User: The target is a ubiquitin-like domain-containing protein from Rhabditina.

Target sequence: MDLNVIVYNKTRKLAGHSFKVAAPQAVTVAELKKLIEKTAGVPHALQCICYGSEQLEDSIRLEEIGVRSGYTIYSTPTLVEIPNLPNL

Starting nanobody, numbered sequentially along the chain: EVQLVESGGGLVQAGGSLGLSCSASGLTFSDYVTGWYRQAPGKQREFVARILLSGRLDYADTVKGRFTISRDNAKNTVYLQMNSLKPEDTAVYYCSSLLSPNLRYWGQGTLVTVSS

Folding the sequences together gives this model.
């Protein structure tokens, strides 16, 4: 599946940076974090993956929560408290 | 029209148990990710438990081993069995169904109060 990824930086600002990630159809949240690290340089251990205004656990497959190709996913810092993410 | 209605909230002593239910009209729970969320006074709403599209169950760490989510597809009803309740579990509990990234339905909420 092809996903649109928006990355917040460590300063808790919306980075304004978005990019596409080509992932396996059965991709887990943990696997997506590693793909984002490869592309955007954010260590996977420092990422929270957010969908539907919620943080997702690493073991969840994105297809299990209803994520489809062309959907938007947020990657946010795990060590900081951040405002609610905007819906797209 | 989609409507989610929670019931079963009330006052319970610490260490006690309480069962919540959520009935839906206008949607079929088994077609969507459905779950329970809670909001304590002065805090943000937080995830409690959900049923994934695969049927797998997902729990917040703070409730694992104490809470059990289930669904009765024939009654179109989702349940939350809460055991070993703590004062920290005091909140308004909401049923929710996520239809798409931009469309989530919420119930009106049911108050659970856990006294020490």
């Amino acid at each position: 599946m092809d996903l649109n990824v928006i990355v917040y930086n460590k300063t808790r600002k919306l980075a304004g940076h978005s990019f596409k990630v080509a992932a396996p159809q059965a991709v887990t949240v943990a696997e997506l974090k590693k793909l984002i690290e490869k592309t955007a340089g954010v260590p996977h251990a420092l990422q929270c993956i957010c969908y539907g205004s919620e943080q997702l656990e690493d073991s969840i497959r994105l297809e299990e929560i209803g994520v489809r190709s062309g959907y938007t996913i947020y990657s946010t810092p795990t060590l900081v408290e951040i405002p609610n993410l905007p819906n797209l | 029209e989609v409507q989610l209605v929670e019931s079963g909230g009330g006052l319970v002593q610490a260490g006690g148990s309480l069962g919540l239910s959520c009935s839906a009209s206008g949607l079929t729970f088994s077609d969507y990710v459905t779950g329970w969320y809670r909001q304590a006074p002065g805090k943000q709403r937080e995830f409690v438990a959900r049923i994934l599209l695969s049927g797998r169950l997902d729990y917040a760490d703070t409730v694992k081993g104490r809470f059990t989510i289930s669904r009765d597809n024939a009654k179109n009803t989702v349940y939350l069995q809460m055991n070993s309740l703590k004062p920290e579990d005091t909140a308004v509990y909401y049923c929710s169904s996520l239809l798409s990234p931009n469309l989530r339905y919420w119930g009106q909420g049911t108050l659970v109060t856990v006294s020490s």

Expert: All the structures and binding changes discussed here come from computation, not measurement.

User: The first mutant combines V33I in the binder's CDR1, D58T in CDR2 and N102D in CDR3. How does it look for binding?

Expert: The original residues have no reliable contacts, since the starting design cannot be placed confidently on the target. The result is unremarkable, with predicted binding about the same. The mutant's position is equally uncertain, so the start remains the working design.

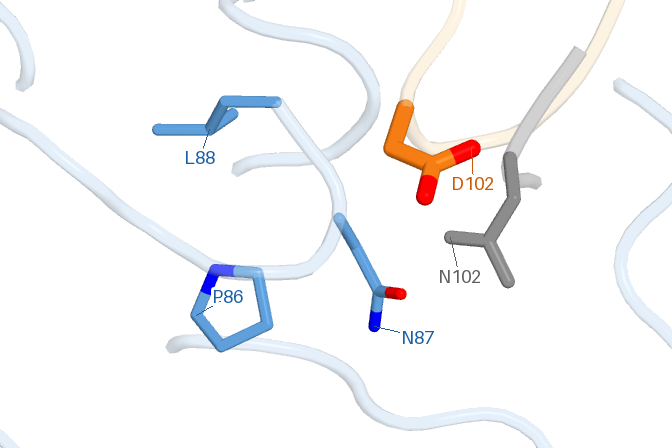
N102D near target P86, N87 and L88, with the old side chain gray, the new one orange and target residues blue. Only one of the repeated predictions is pictured each time, with dashes for its possible hydrogen bonds; a bond that most other predictions lack is treated as absent in the text.

User: What's the binding verdict on R50N in CDR2 with P101L and N102F in CDR3?

Expert: Unfavorable: weaker predicted binding. The binder trades a positive charge and a rigid proline for a greasier CDR3, but neither version docks convincingly, so no contact explains the decline.

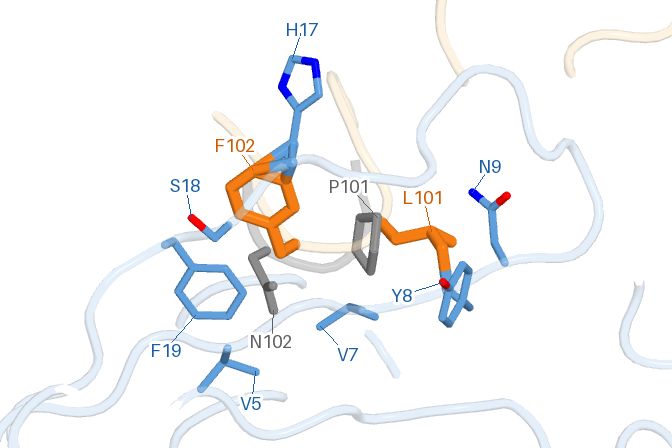
P101L and N102F near target Y8, H17 and F19, with the old binder overlaid on the new pose.

User: Suppose L53Y in CDR2 were present, with P101I and N102D in CDR3. Would this become a poorer binder?

Expert: Yes, it is predicted to be poorer. Its placement stays unresolved, and the three mutations cannot be judged separately.

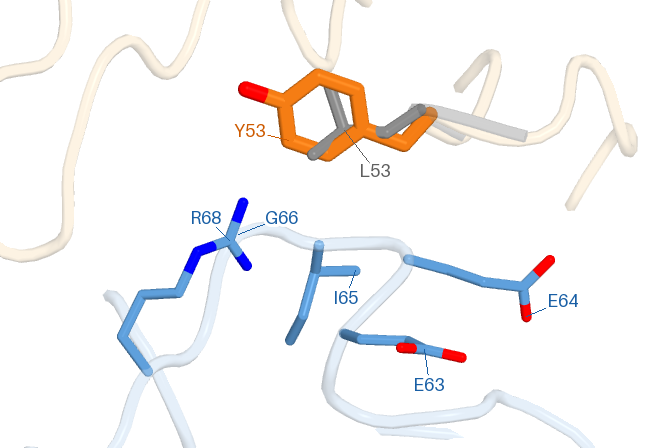
L53Y near target E63, E64 and I65.

User: How does L52N alone look, swapping a hydrophobic CDR2 side chain for a polar one?

Expert: Poor; modelled binding deteriorates. Leucine appears preferable here, though without a trustworthy pose the reason is unclear.

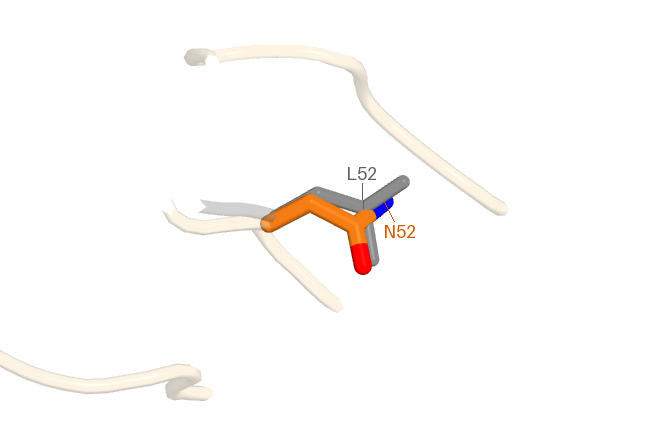
L52N, with the old binder overlaid on the new pose and no target residue near enough to draw.

User: What's the verdict on L52F, L53I and R56W, all in CDR2?

Expert: Unfavorable: binding is expected to weaken. Adding aromatic bulk and removing a charge yields no settled binding mode, so there are no contacts to interpret.

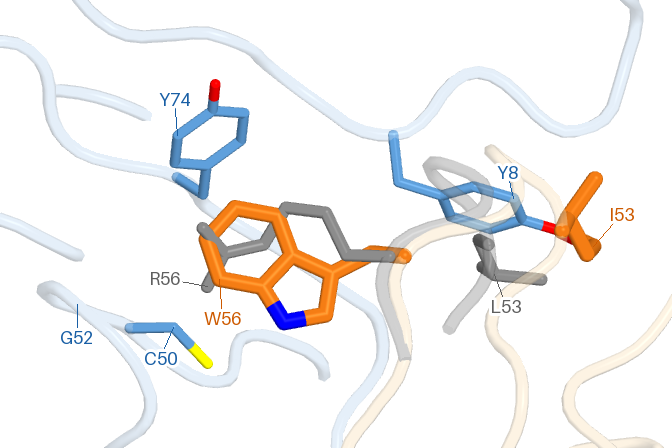
L53I and R56W near target Y8, C50 and Y74, with the old binder overlaid on the new pose.

User: Suppose D58I in CDR2 came with L98S and R104N in CDR3. Would binding suffer?

Expert: Yes, the prediction is a poorer binder, again with no dependable pose to say why. The working design is still the starting one.

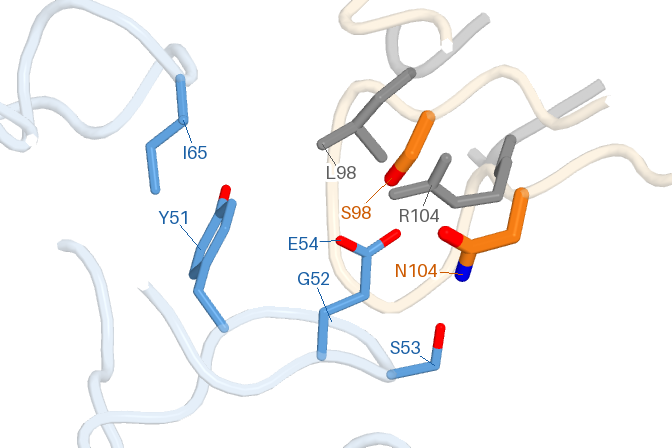
R104N and L98S near target Y51, E54 and I65.

User: How does D58T in CDR2 look with S100Y and L103E in CDR3, where the old residues have no established partners?

Expert: Very promising: predicted binding improves greatly, and a defined pose appears. Binder T58 rests against target E57. Binder Y100 lies among target Y51, I65, V67, Y71, T72 and I73, and hydrogen-bonds to the T72 backbone. Binder E103 makes no lasting contact.

An aromatic ring suits that largely hydrophobic patch, and removing the binder's aspartate may ease repulsion from target E57. Still, the gain belongs to the three mutations together. This becomes the working design.

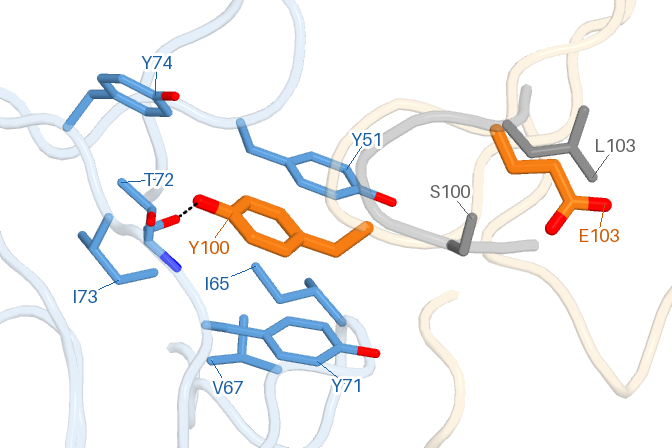
S100Y and L103E near target Y51, I65, V67, Y71 and I73.

User: Binder V33 now sits against target Y51 and I65. What's the verdict on V33I alone?

Expert: Unfavorable: weaker computed binding. Isoleucine touches the same residues, but a backbone hydrogen bond to target Y51 shifts from binder L98 to Y100. The extra carbon may nudge CDR3 without adding useful packing. V33 stays.

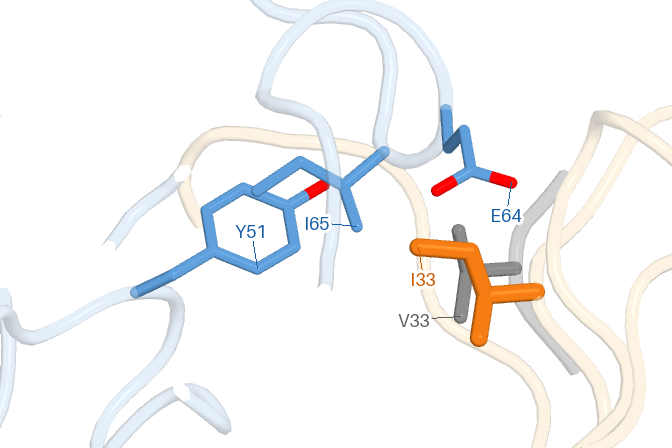
V33I beside target Y51, E64 and I65.

User: Binder L53 packs against target E64 and I65, with a backbone-to-backbone hydrogen bond to E64. Binder T58 touches target E57, and binder Y100 fills the hydrophobic patch. Would L53K, T58S and Y100S make a poorer binder?

Expert: Yes, a far poorer one in the prediction, and the pose becomes uncertain again. The mutations remove nonpolar surface at separate points of the interface, but this mutant cannot show which loss matters.

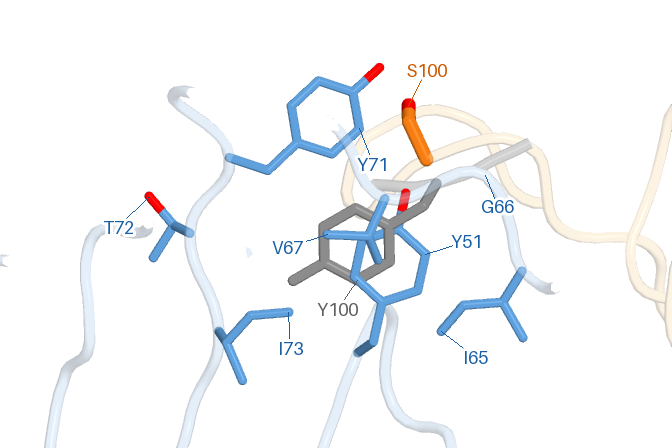
Y100S near target Y51, I65, V67 and Y71.

User: Binder P101 in CDR3 has no steady partner on the target. How does P101L look?

Expert: Poor; predicted binding declines. The leucine reaches target Y71 and L88, and binder N102 gains contacts with target Y51 and G52. Meanwhile binder V33 loses target Y51, binder L53 loses target I65, and binder R56 loses a hydrogen bond to target S59. Proline may hold the loop in a useful shape, worth more than the added contacts.

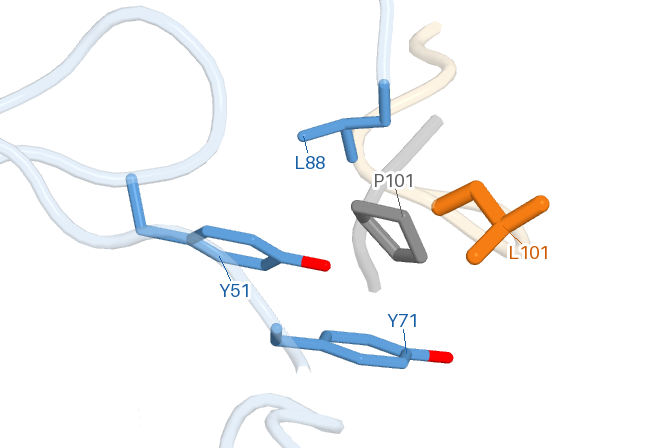
P101L near target Y51, Y71 and L88.

User: Binder R56 in CDR2 forms a salt bridge with target E64 and hydrogen-bonds to both the side chain and backbone of target S59. What's the verdict on R56E?

Expert: Strongly unfavorable: much weaker predicted binding, with no reliable pose left. Reversing the charge probably turns attraction to target E64 into repulsion, and glutamate cannot donate hydrogen bonds as arginine does. R56 stays.

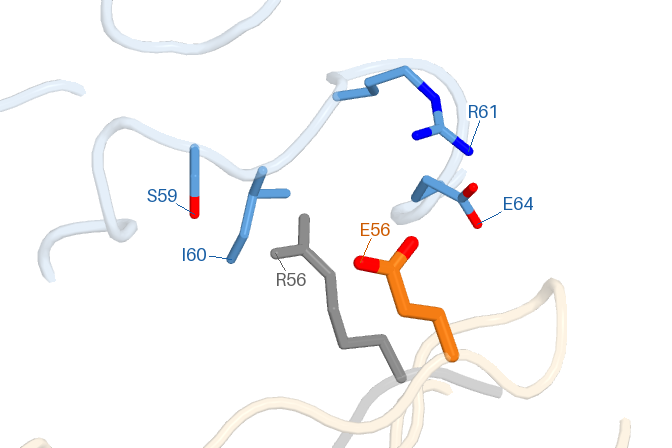
R56E near target S59, I60, R61 and E64.

User: Suppose Y100S were present alone, replacing the ring that spans target Y51, I65, V67, Y71 and I73 and bonds to the T72 backbone. Would this be a poorer binder?

Expert: No, it is predicted to be a better one, and it becomes the working design. Serine only grazes target Y51, while binder P101 settles against target Y51 and Y71. The links from binder V33 to target Y51, binder L53 to target I65 and binder R56 to the target S59 side chain are lost.

These contacts do not explain the gain. It does show that D58T and L103E suffice without the tyrosine, and it points to L53K, T58S or both in the earlier collapse.

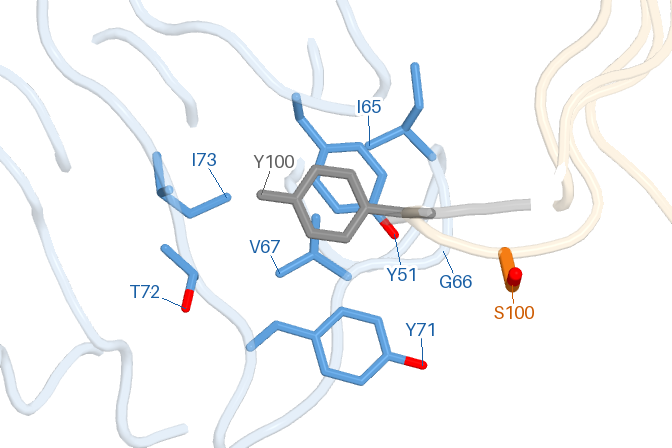
Y100S beside target Y51, I65, V67, Y71 and I73.

User: Binder D31 in CDR1 has no steady contact, binder L98 in CDR3 lies against target Y51 and G52, and binder S100 skims target Y51. How do D31S, L98W and S100Y look together?

Expert: Very promising: modelled binding improves greatly, making this the working design. Binder S31 stays free of the target, while binder W98 packs against target Y51, L56 and I65. Binder Y100 returns to its patch and hydrogen-bonds to the backbones of target I65 and T72. Binder L53 regains target I65, and binder E103 and R104 engage target Y51, although binder P101 loosens from Y51 and R104 loses its bond to target G52.

Tryptophan's broad ring plausibly covers this hydrophobic surface better than leucine. Since removing tyrosine helped before, its value may depend on its neighbors, but none of these mutations is isolated here.

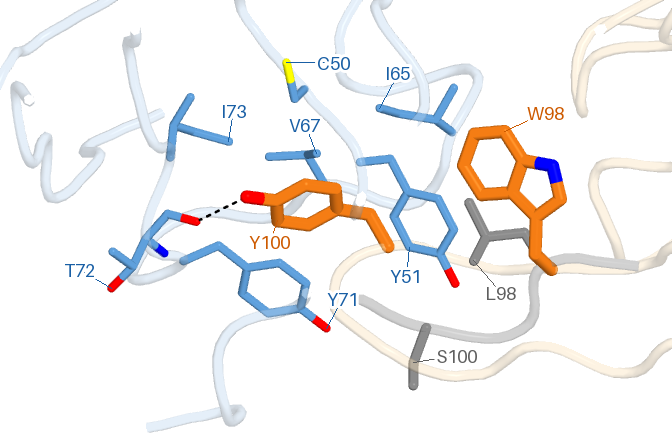
S100Y and L98W near target Y51, I65, V67 and Y71, with the old binder overlaid on the new pose.

User: Binder S54 in CDR2 hydrogen-bonds to target E64, binder L99 in CDR3 brushes target Y51 and I65, and binder Y100 occupies its patch. What's the verdict on S54R, L99F and Y100R?

Expert: Strongly unfavorable: far weaker predicted binding, and the pose shifts. Binder R54 and F99 find no stable partners, and binder R100 holds only target Y71, by packing and a hydrogen bond. Binder W98 picks up target E54, but binder L53 leaves target I65, and binder E103 and R104 leave target Y51. A charge may suit the hydrophobic patch badly, though the other mutations could share the blame.

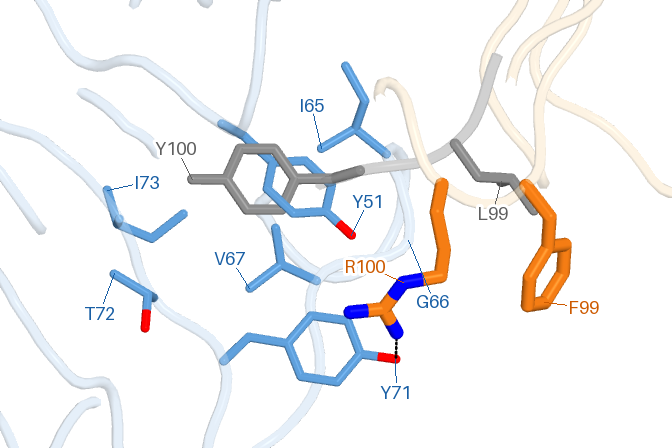
Y100R and L99F near target Y51, I65, V67 and Y71.

User: Binder V33 touches target I65, binder L52 packs against target I60 and E64, and binder P101 lightly contacts target Y51 and Y71. Would V33I, L52N and P101M make a poorer binder?

Expert: Yes, it is expected to be far poorer, and it can no longer be placed with confidence. Asparagine probably fits badly against target I60. V33I, L52N and another replacement of P101 were each predicted to hurt alone in earlier designs, so all may contribute.

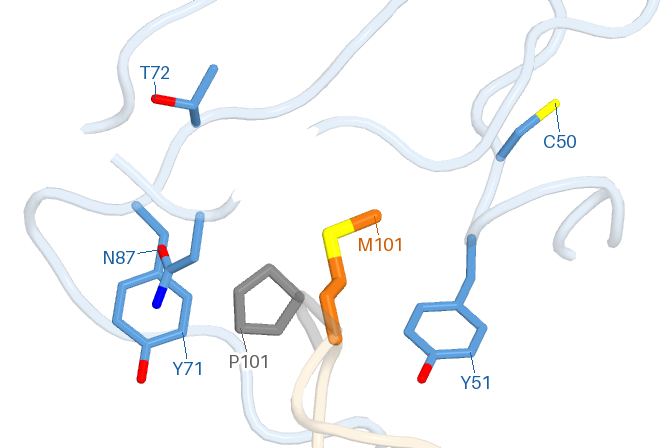
P101M near target Y51, Y71 and T72, with the mutant overlaid on the earlier design's pose.

User: Binder L53 holds target E64 and I65, binder T58 hydrogen-bonds to target E57, and binder Y100 bonds to the backbones of target I65 and T72. How do L53P, T58S and Y100F look?

Expert: Very poor; computed binding falls sharply. Binder P53 still touches target E64 but loses I65 and the backbone hydrogen bond, for which proline lacks the amide hydrogen. Binder S58 hardly reaches target E57. Binder F100 keeps most of the packing but, with no hydroxyl, loses the bond to target T72. Binder W98 gains a hydrogen bond to target E54, and binder R104 leaves target Y51. The lost hydrogen bonds are a likely cause, though their shares are unknown.

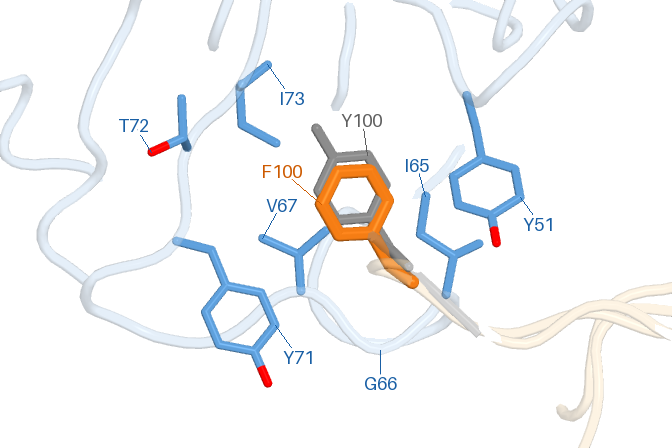
Y100F near target Y51, I65, V67, Y71 and T72.

User: Which design is best overall, and what does this target want?

Expert: The best carries D31S, D58T, L98W, S100Y and L103E. It has a confidently modelled interface and is predicted to bind far better than the start.

Final sequence: EVQLVESGGGLVQAGGSLGLSCSASGLTFSSYVTGWYRQAPGKQREFVARILLSGRLTYADTVKGRFTISRDNAKNTVYLQMNSLKPEDTAVYYCSSWLYPNERYWGQGTLVTVSS

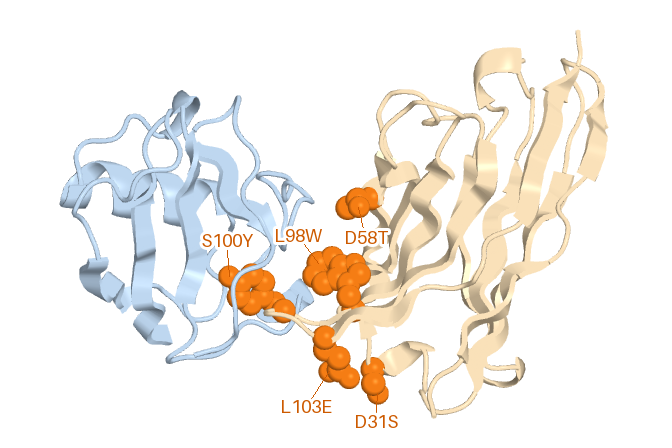
The final complex, with the target pale blue, the binder pale orange and side chains that differ from the start as orange spheres.

The predictions favor hydrophobic cover around target Y51 and I65, supplied by binder W98, Y100, L53 and a compact V33, with binder L52 against target I60. Tyrosine at binder position 100 is favored in the company of W98 and S31, but serine does better without them.

For the target's acidic residues, they favor positive charges and hydrogen-bond donors. Binder R56 and S54 meet target E64, and binder T58 meets target E57. Binder R50 pairs with target E54 and E57, while binder R104 and framework Y37 also hold target E54.

They argue against an acid at binder position 56, asparagine at 52, extra bulk at 33 and replacing P101. Mutants that combine changes at binder L53 and T58, or put arginine at 54 and 100, also fare badly, although those mutations are only assessed in groups.